# Nanobody design against a bacterial two-component response regulator

Target, a two-component system response regulator: MGNETVHVIIIDDEDMVRINLADFLEDEGYVVSHVKSGEEGLELIKKQAYNVAIVDMRLPGIDGNTFILKACAVQPALKYLIHTGSADYTLPEELKMLGICPASILYKPVQDMDIIKAGVVNLLR

Starting nanobody, numbered sequentially along the chain: DVQLVESGGGLVQPGGSLRLSCAASESIAGIGILAWYRQGPGEQRELVAVITDDGIAFYADSVKGRFTISRDNAKNMVYLLMSNLRPEDTAVYYCNRNSDGPWGQGTQVTVSS

Here is the predicted structure of the unmutated complex.
Amino acid sequence: MGNETVHVIIIDDEDMVRINLADFLEDEGYVVSHVKSGEEGLELIKKQAYNVAIVDMRLPGIDGNTFILKACAVQPALKYLIHTGSADYTLPEELKMLGICPASILYKPVQDMDIIKAGVVNLLR
Amino acid sequence: DVQLVESGGGLVQPGGSLRLSCAASESIAGIGILAWYRQGPGEQRELVAVITDDGIAFYADSVKGRFTISRDNAKNMVYLLMSNLRPEDTAVYYCNRNSDGPWGQGTQVTVSS
């Protein structure tokens, strides 16, 4: 087998956050897709495989919780890193049911982008 | 905002079946997730099943293969079809859009050996 490239999808409606994160992860060697809504994210997930989704929980249209549940049905192997601006966010039971753990939650703003990379690496171990 | 009222509980023998209903006071078509929870005697409330607005369902391991969640957006109803009931399924069952409440009165299911 040859080397496998890690594919990341970012779902975040805040342009500066989304684009800066995408640029950082591309510089780290990941192949990155990014969209502004859960609906657009589901359309991409139907077309190609991803290893990790970085999901903002407050989105226009369907929220991040709904996105993750629907995305899991399309790509069961997809891993999730939750990237939220809600400081009081705790992992809801429906996501715990999918095996997502609290260590996958990163609260905005993330002081050091290497923390996000470490989160991605940890999800893929 | 949306009031959710549970019904359909009762006393049933092990191996029996029940269908629970959840009637919404307003349209549920725009509600992305609806779920059934239960709370047994002396236990914490737990998620039983969840269904998305387009019909994708997930289940707790303890009920997989025995329970079926469904929703009818046109009738503003959520259902839980419970089959092969066991004594450990005895609980008050609640329908809600999230795990934080507020909670209705629920509907009691008692599986008596």

All structures and outcomes here were predicted by computation, and none was tested in the lab.

## Mutant 1: I33P/F58I

In the starting design, the first baseline, I33 of CDR1 lay against target N65, T66 and L69, while F58 of CDR2 rested on target L69 and L98. The mutant ranked lower and could not be placed reliably on the target. Proline may have distorted CDR1, or isoleucine may have been a poor replacement for a flat ring.

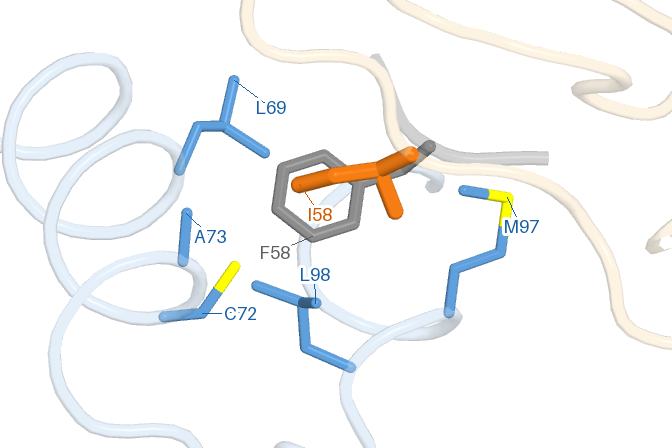
F58I beside target L69, C72, A73, M97 and L98, with the old side chain in gray, the new one in orange and target residues in blue. Dashes in these pictures mark polar contacts in a single prediction; the description keeps to bonds found in a majority of the models.

## Mutant 2: G32A/D53T

G32 of CDR1 only grazed target T66, and D53 of CDR2 formed a salt bridge with target K70. This pair underperformed the baseline in silico. Its position on the target was uncertain. Threonine has no charge to pair with lysine, a plausible cause, though the alanine may also have contributed.

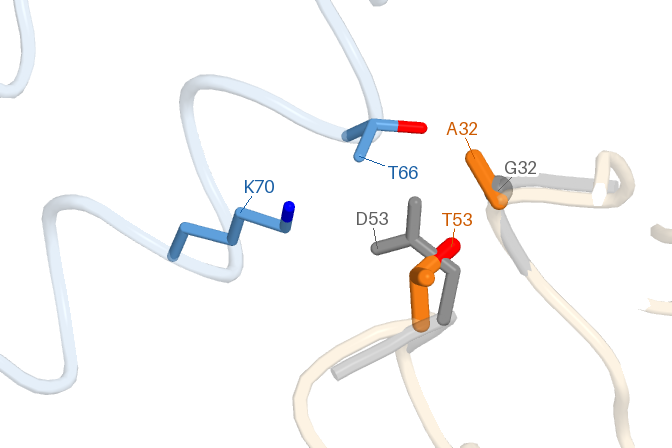
G32A/D53T overlaid on the baseline pose, with target T66 and K70.

## Mutant 3: G32N/D54R

G32 brushed target T66, while D54 of CDR2 lay against target K70 and made a second salt bridge to it. The mutant ranked below the baseline, with no dependable binding geometry. Arginine probably turned an attraction to K70 into a repulsion.

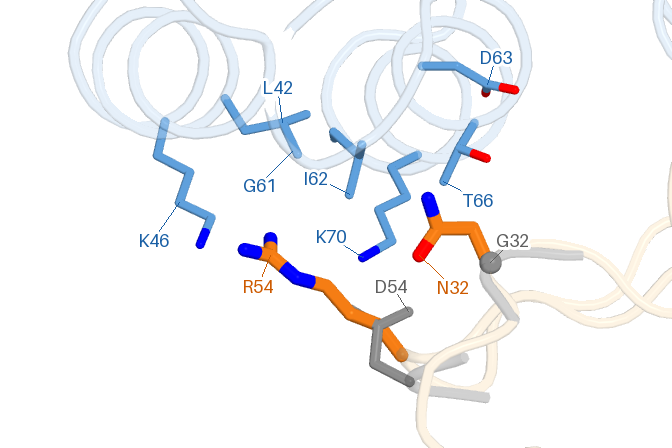
G32N/D54R overlaid on the baseline pose, with target residues including D63, T66 and K70.

## Mutant 4: G32N/Y59E

Both old residues made marginal contacts, G32 with target T66 and Y59 of CDR2 with target M97. The combination outperformed the starting design in silico and became the baseline.

N32 now rested against T66, E59 still only skimmed M97, and binder F58 gained contact with M97. Asparagine may have filled space that glycine left empty, but the gain could not be assigned to either substitution. The result also pointed to D54R as the likelier problem in mutant 3.

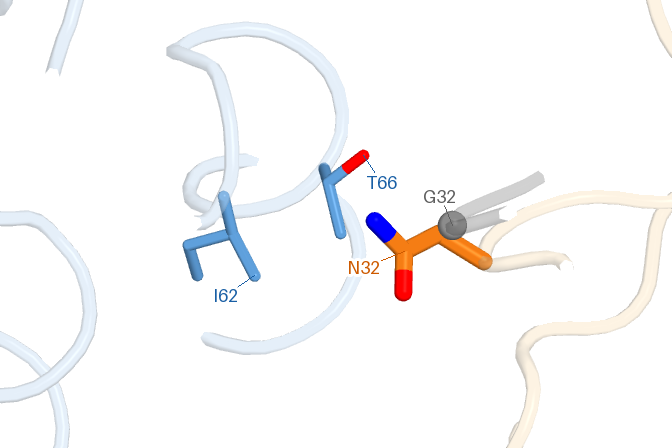
G32N beside target I62 and T66.

## Mutant 5: F58H

The ring of binder F58 sat among target L69, C72, M97 and L98. Histidine ranked higher and was carried forward.

H58 kept the contacts with L69 and L98, gave up those with C72 and M97, and added a hydrogen bond to the backbone of L69. A flat ring with polar nitrogens can cover leucines while also making a directional bond, which probably explained the gain.

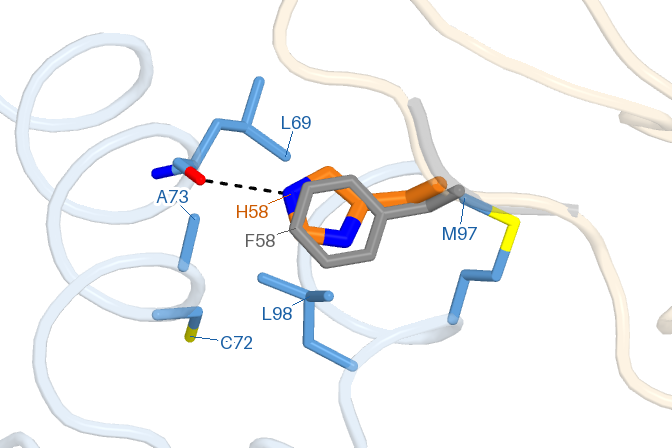
F58H beside target L69, C72, A73, M97 and L98.

## Mutant 6: V50A/D54R

V50 of CDR2 touched target L69, E94 and M97, and D54 leaned on target K70 and paired with its charge. The mutant ranked far lower, and no trustworthy pose emerged. Charge reversal was again a suspect, although trimming valine to alanine could also have left a gap.

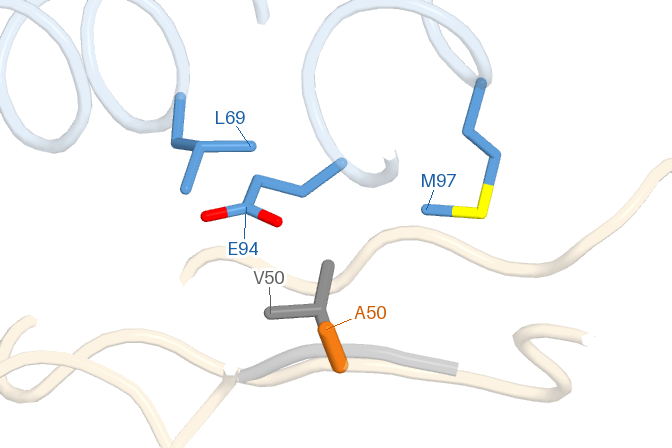
V50A overlaid on the baseline pose, with target L69, E94 and M97.

## Mutant 7: N98D

Binder N98, in CDR3, had no consistent contact with the target. The ranking was essentially unchanged, and the substitution was not kept. D98 also stayed clear of the target, so its new charge presumably had little to act on.

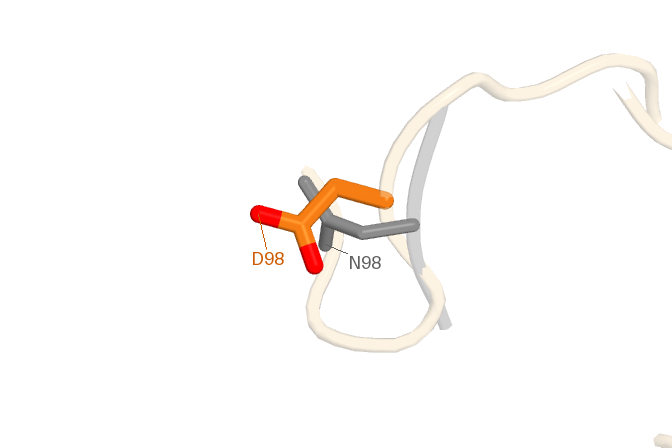
N98D, with no target residue near enough to draw.

## Mutant 8: L34M

L34 of CDR1 made no lasting target contact. The mutant performed about level with the baseline, which stayed in place. M34 made no lasting contact either, consistent with a mild hydrophobic exchange outside the interface.

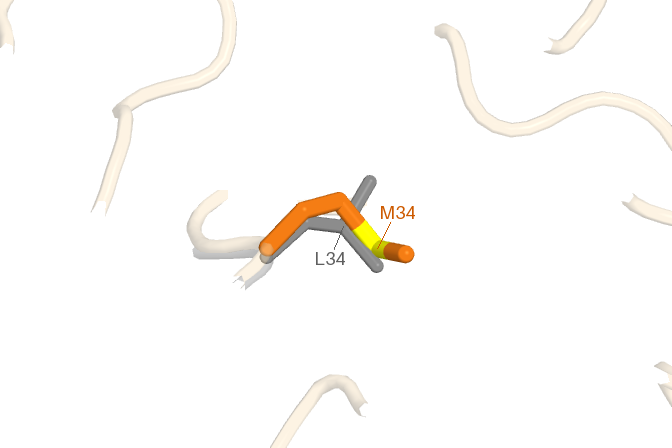
L34M, with no target residue within drawing range.

## Mutant 9: D53S

Binder D53 held one of the salt bridges to target K70. Serine underperformed by a wide margin in silico, leaving the complex without a well-defined arrangement. This single substitution showed that D53 mattered to the prediction, most likely because a short, neutral hydroxyl could not replace its carboxylate.

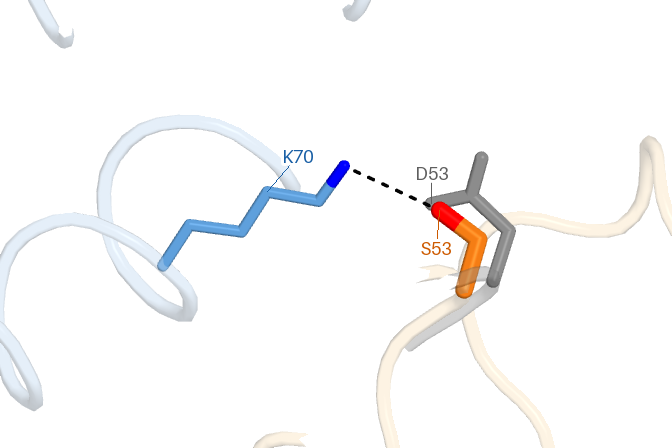
D53S beside target K70.

## Mutant 10: I33R/H58N

Binder I33 contacted target T66 and L69, while H58 hydrogen-bonded to the L69 backbone and touched target L69 and L98. Together the substitutions ranked far below the baseline.

R33 exchanged the isoleucine's contacts for packing and a salt bridge with target E94, and N58 retained only L98. Binder T52 picked up L69, but both substituted positions had lost it. The new charge pair apparently could not make up for the missing packing and hydrogen bond.

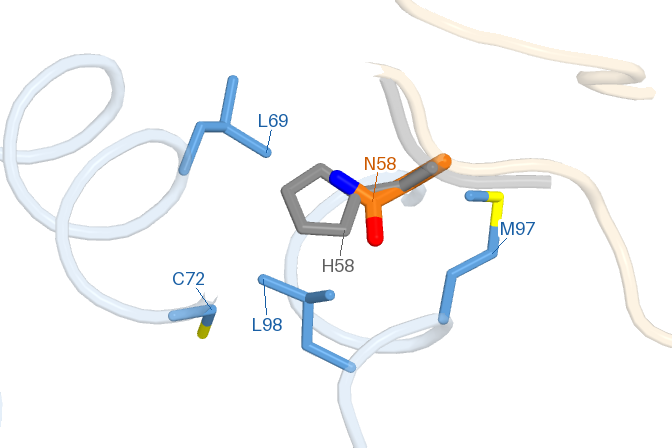
H58N beside target L69, C72, M97 and L98.

## Mutant 11: I33M/L34M

In CDR1, I33 lay against target T66 and L69, and L34 had no steady partner on the target. The mutant ranked higher, and both methionines entered the baseline.

M33 kept L69 and reached target E94 in place of T66, while binder T52 gained contact with L69. M34 remained out of contact. Since L34M alone had been neutral, I33M was the likely source of the gain. Unlike arginine, the flexible, nonpolar methionine extended to E94 without leaving L69.

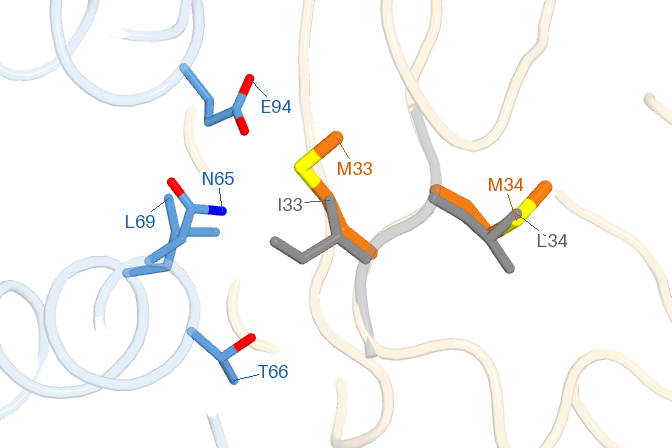
I33M/L34M with target N65, T66, L69 and E94.

## Mutant 12: E59F/N98D

Binder E59 skimmed target M97, and binder N98 lay off the interface. The pair ranked about the same as the baseline and was not adopted. F59 touched M97 just as lightly, D98 found no partner, and framework A60 lost its contact with M97. Position 59 seemed too peripheral for its chemistry to matter much.

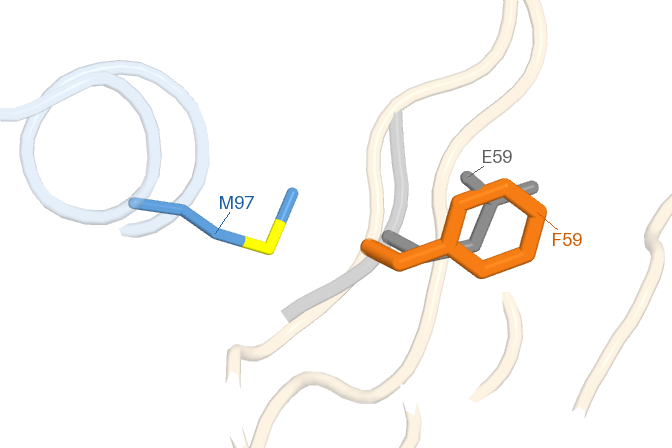
E59F beside target M97.

## Mutant 13: I56G/E59T

I56 of CDR2 rested on target K70 and A73, whereas E59 had only slight contact with target M97. A much lower ranking followed, and the binder's placement was unreliable. Given the earlier tolerance at 59, glycine was the likelier cause, since it removed a nonpolar side chain and may have loosened the loop.

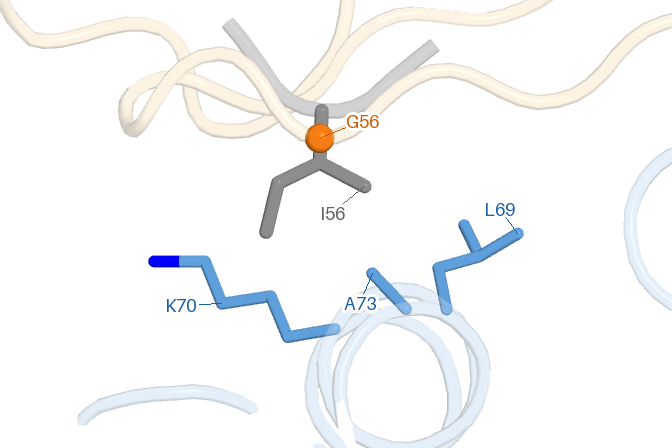
I56G beside target L69, K70 and A73.

## Mutant 14: N32I/I56P

Binder N32 sat against target T66, and I56 spanned target K70 and A73. In silico, the mutant heavily underperformed the baseline.

I32 still touched T66, but P56 kept only A73, although binder D54 gained packing against K70. Proline may have covered the lysine's hydrocarbon stem poorly or strained CDR2. A cost from N32I could not be excluded.

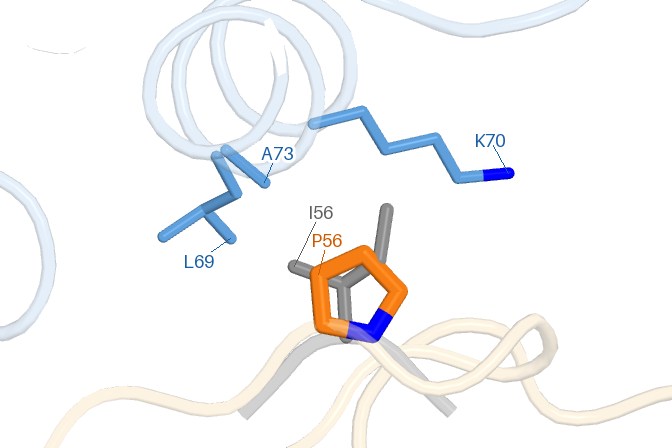
I56P beside target L69, K70 and A73.

## Mutant 15: D53E/H58L

Binder D53 was paired with target K70, and H58 touched target L69 and L98 while bonding to the L69 backbone. The mutant ranked much lower, with no credible docked arrangement. Leucine's side chain cannot form that hydrogen bond. Glutamate preserved the charge, but its extra length may have misplaced it, and the two effects could not be separated.

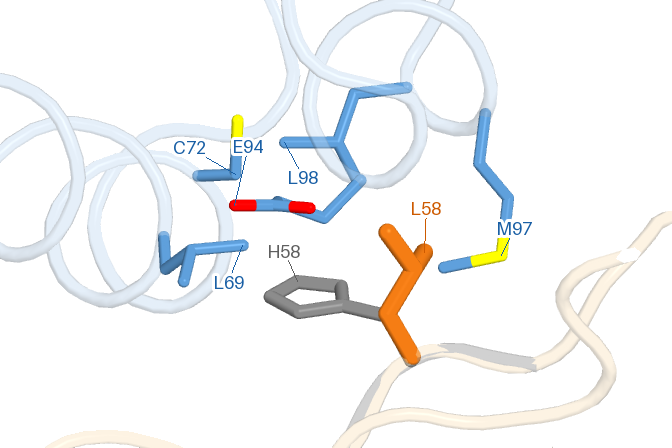
H58L overlaid on the baseline pose, with target L69, C72, E94, M97 and L98.

## Mutant 16: T52A/H58V

T52 of CDR2 contacted target L69 and K70, and H58 supplied its backbone hydrogen bond and its contacts with target L69 and L98. This combination ranked well below the baseline, a large drop, and its pose was unresolved. Both side chains shrank and lost their polar groups, which probably weakened the fit around L69.

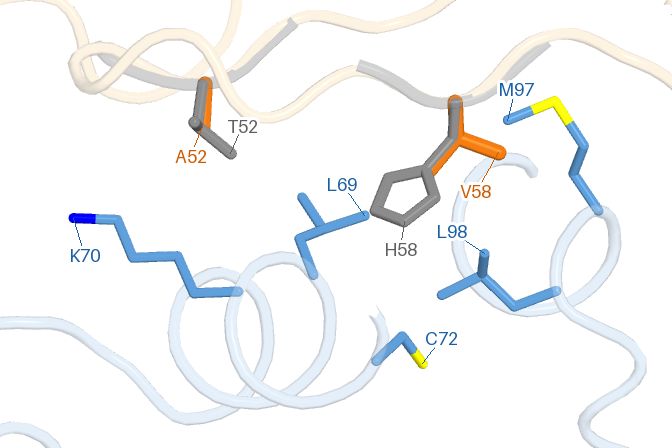
T52A/H58V overlaid on the baseline pose, with target L69, K70, C72, M97 and L98.

## Mutant 17: V50A/D53T

Binder V50 rested on target M97, and D53 was salt-bridged to target K70. The mutant underperformed severely in silico and could not be positioned with any certainty. As D53S had suggested, losing the aspartate might have been enough, so the cost of V50A remained unknown.

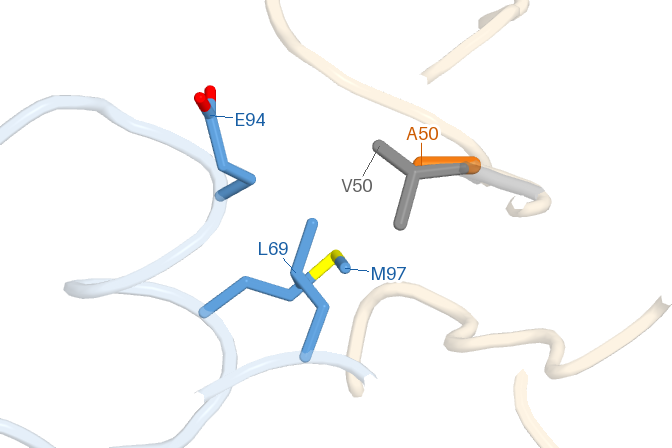
V50A overlaid on the baseline pose, with target L69, E94 and M97.

## What the predictions favor

The best design was mutant 11, carrying G32N/I33M/L34M/F58H/Y59E. It ranked far higher than the start, and its interface was predicted with moderate confidence.

Final nanobody: DVQLVESGGGLVQPGGSLRLSCAASESIAGINMMAWYRQGPGEQRELVAVITDDGIAHEADSVKGRFTISRDNAKNMVYLLMSNLRPEDTAVYYCNRNSDGPWGQGTQVTVSS

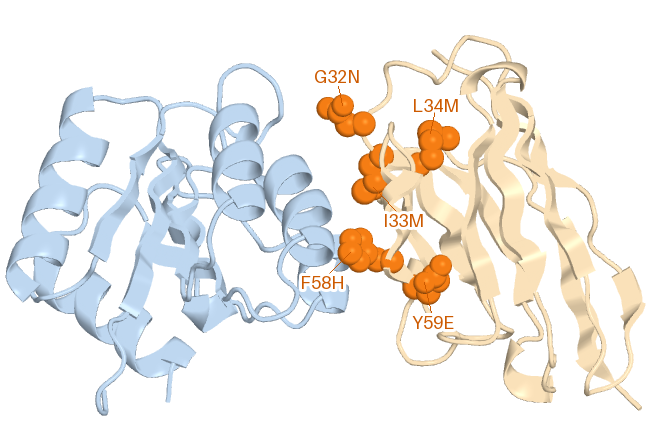
The final complex, with the target in pale blue, the binder in pale orange and side chains that differ from the start as orange spheres.

The predictions favored a CDR2-led interface on the target's helices. Target K70 called for acidic partners, binder D53 and D54, with T52 and the bulky nonpolar I56 alongside. Target L69 was best served by a flexible hydrophobe at binder position 33, methionine, and by H58, which also bonded to its backbone. The value of D53 and H58 had the most direct support, from single substitutions.

Around these, binder N32 met target T66, V50 and A60 met target M97, and framework L47 covered target E93, E94 and M97, though none was tested alone. Binder positions 34, 59 and 98 appeared tolerant.

The predictions argued against neutralizing D53, reversing the charge at 54, placing glycine or proline at 56, and replacing H58 with asparagine or an aliphatic residue. Proline or arginine at 33, glutamate at 53 and alanine at 50 or 52 also appeared only in lower-ranking mutants. Apart from D53S, all of these warnings came from paired substitutions.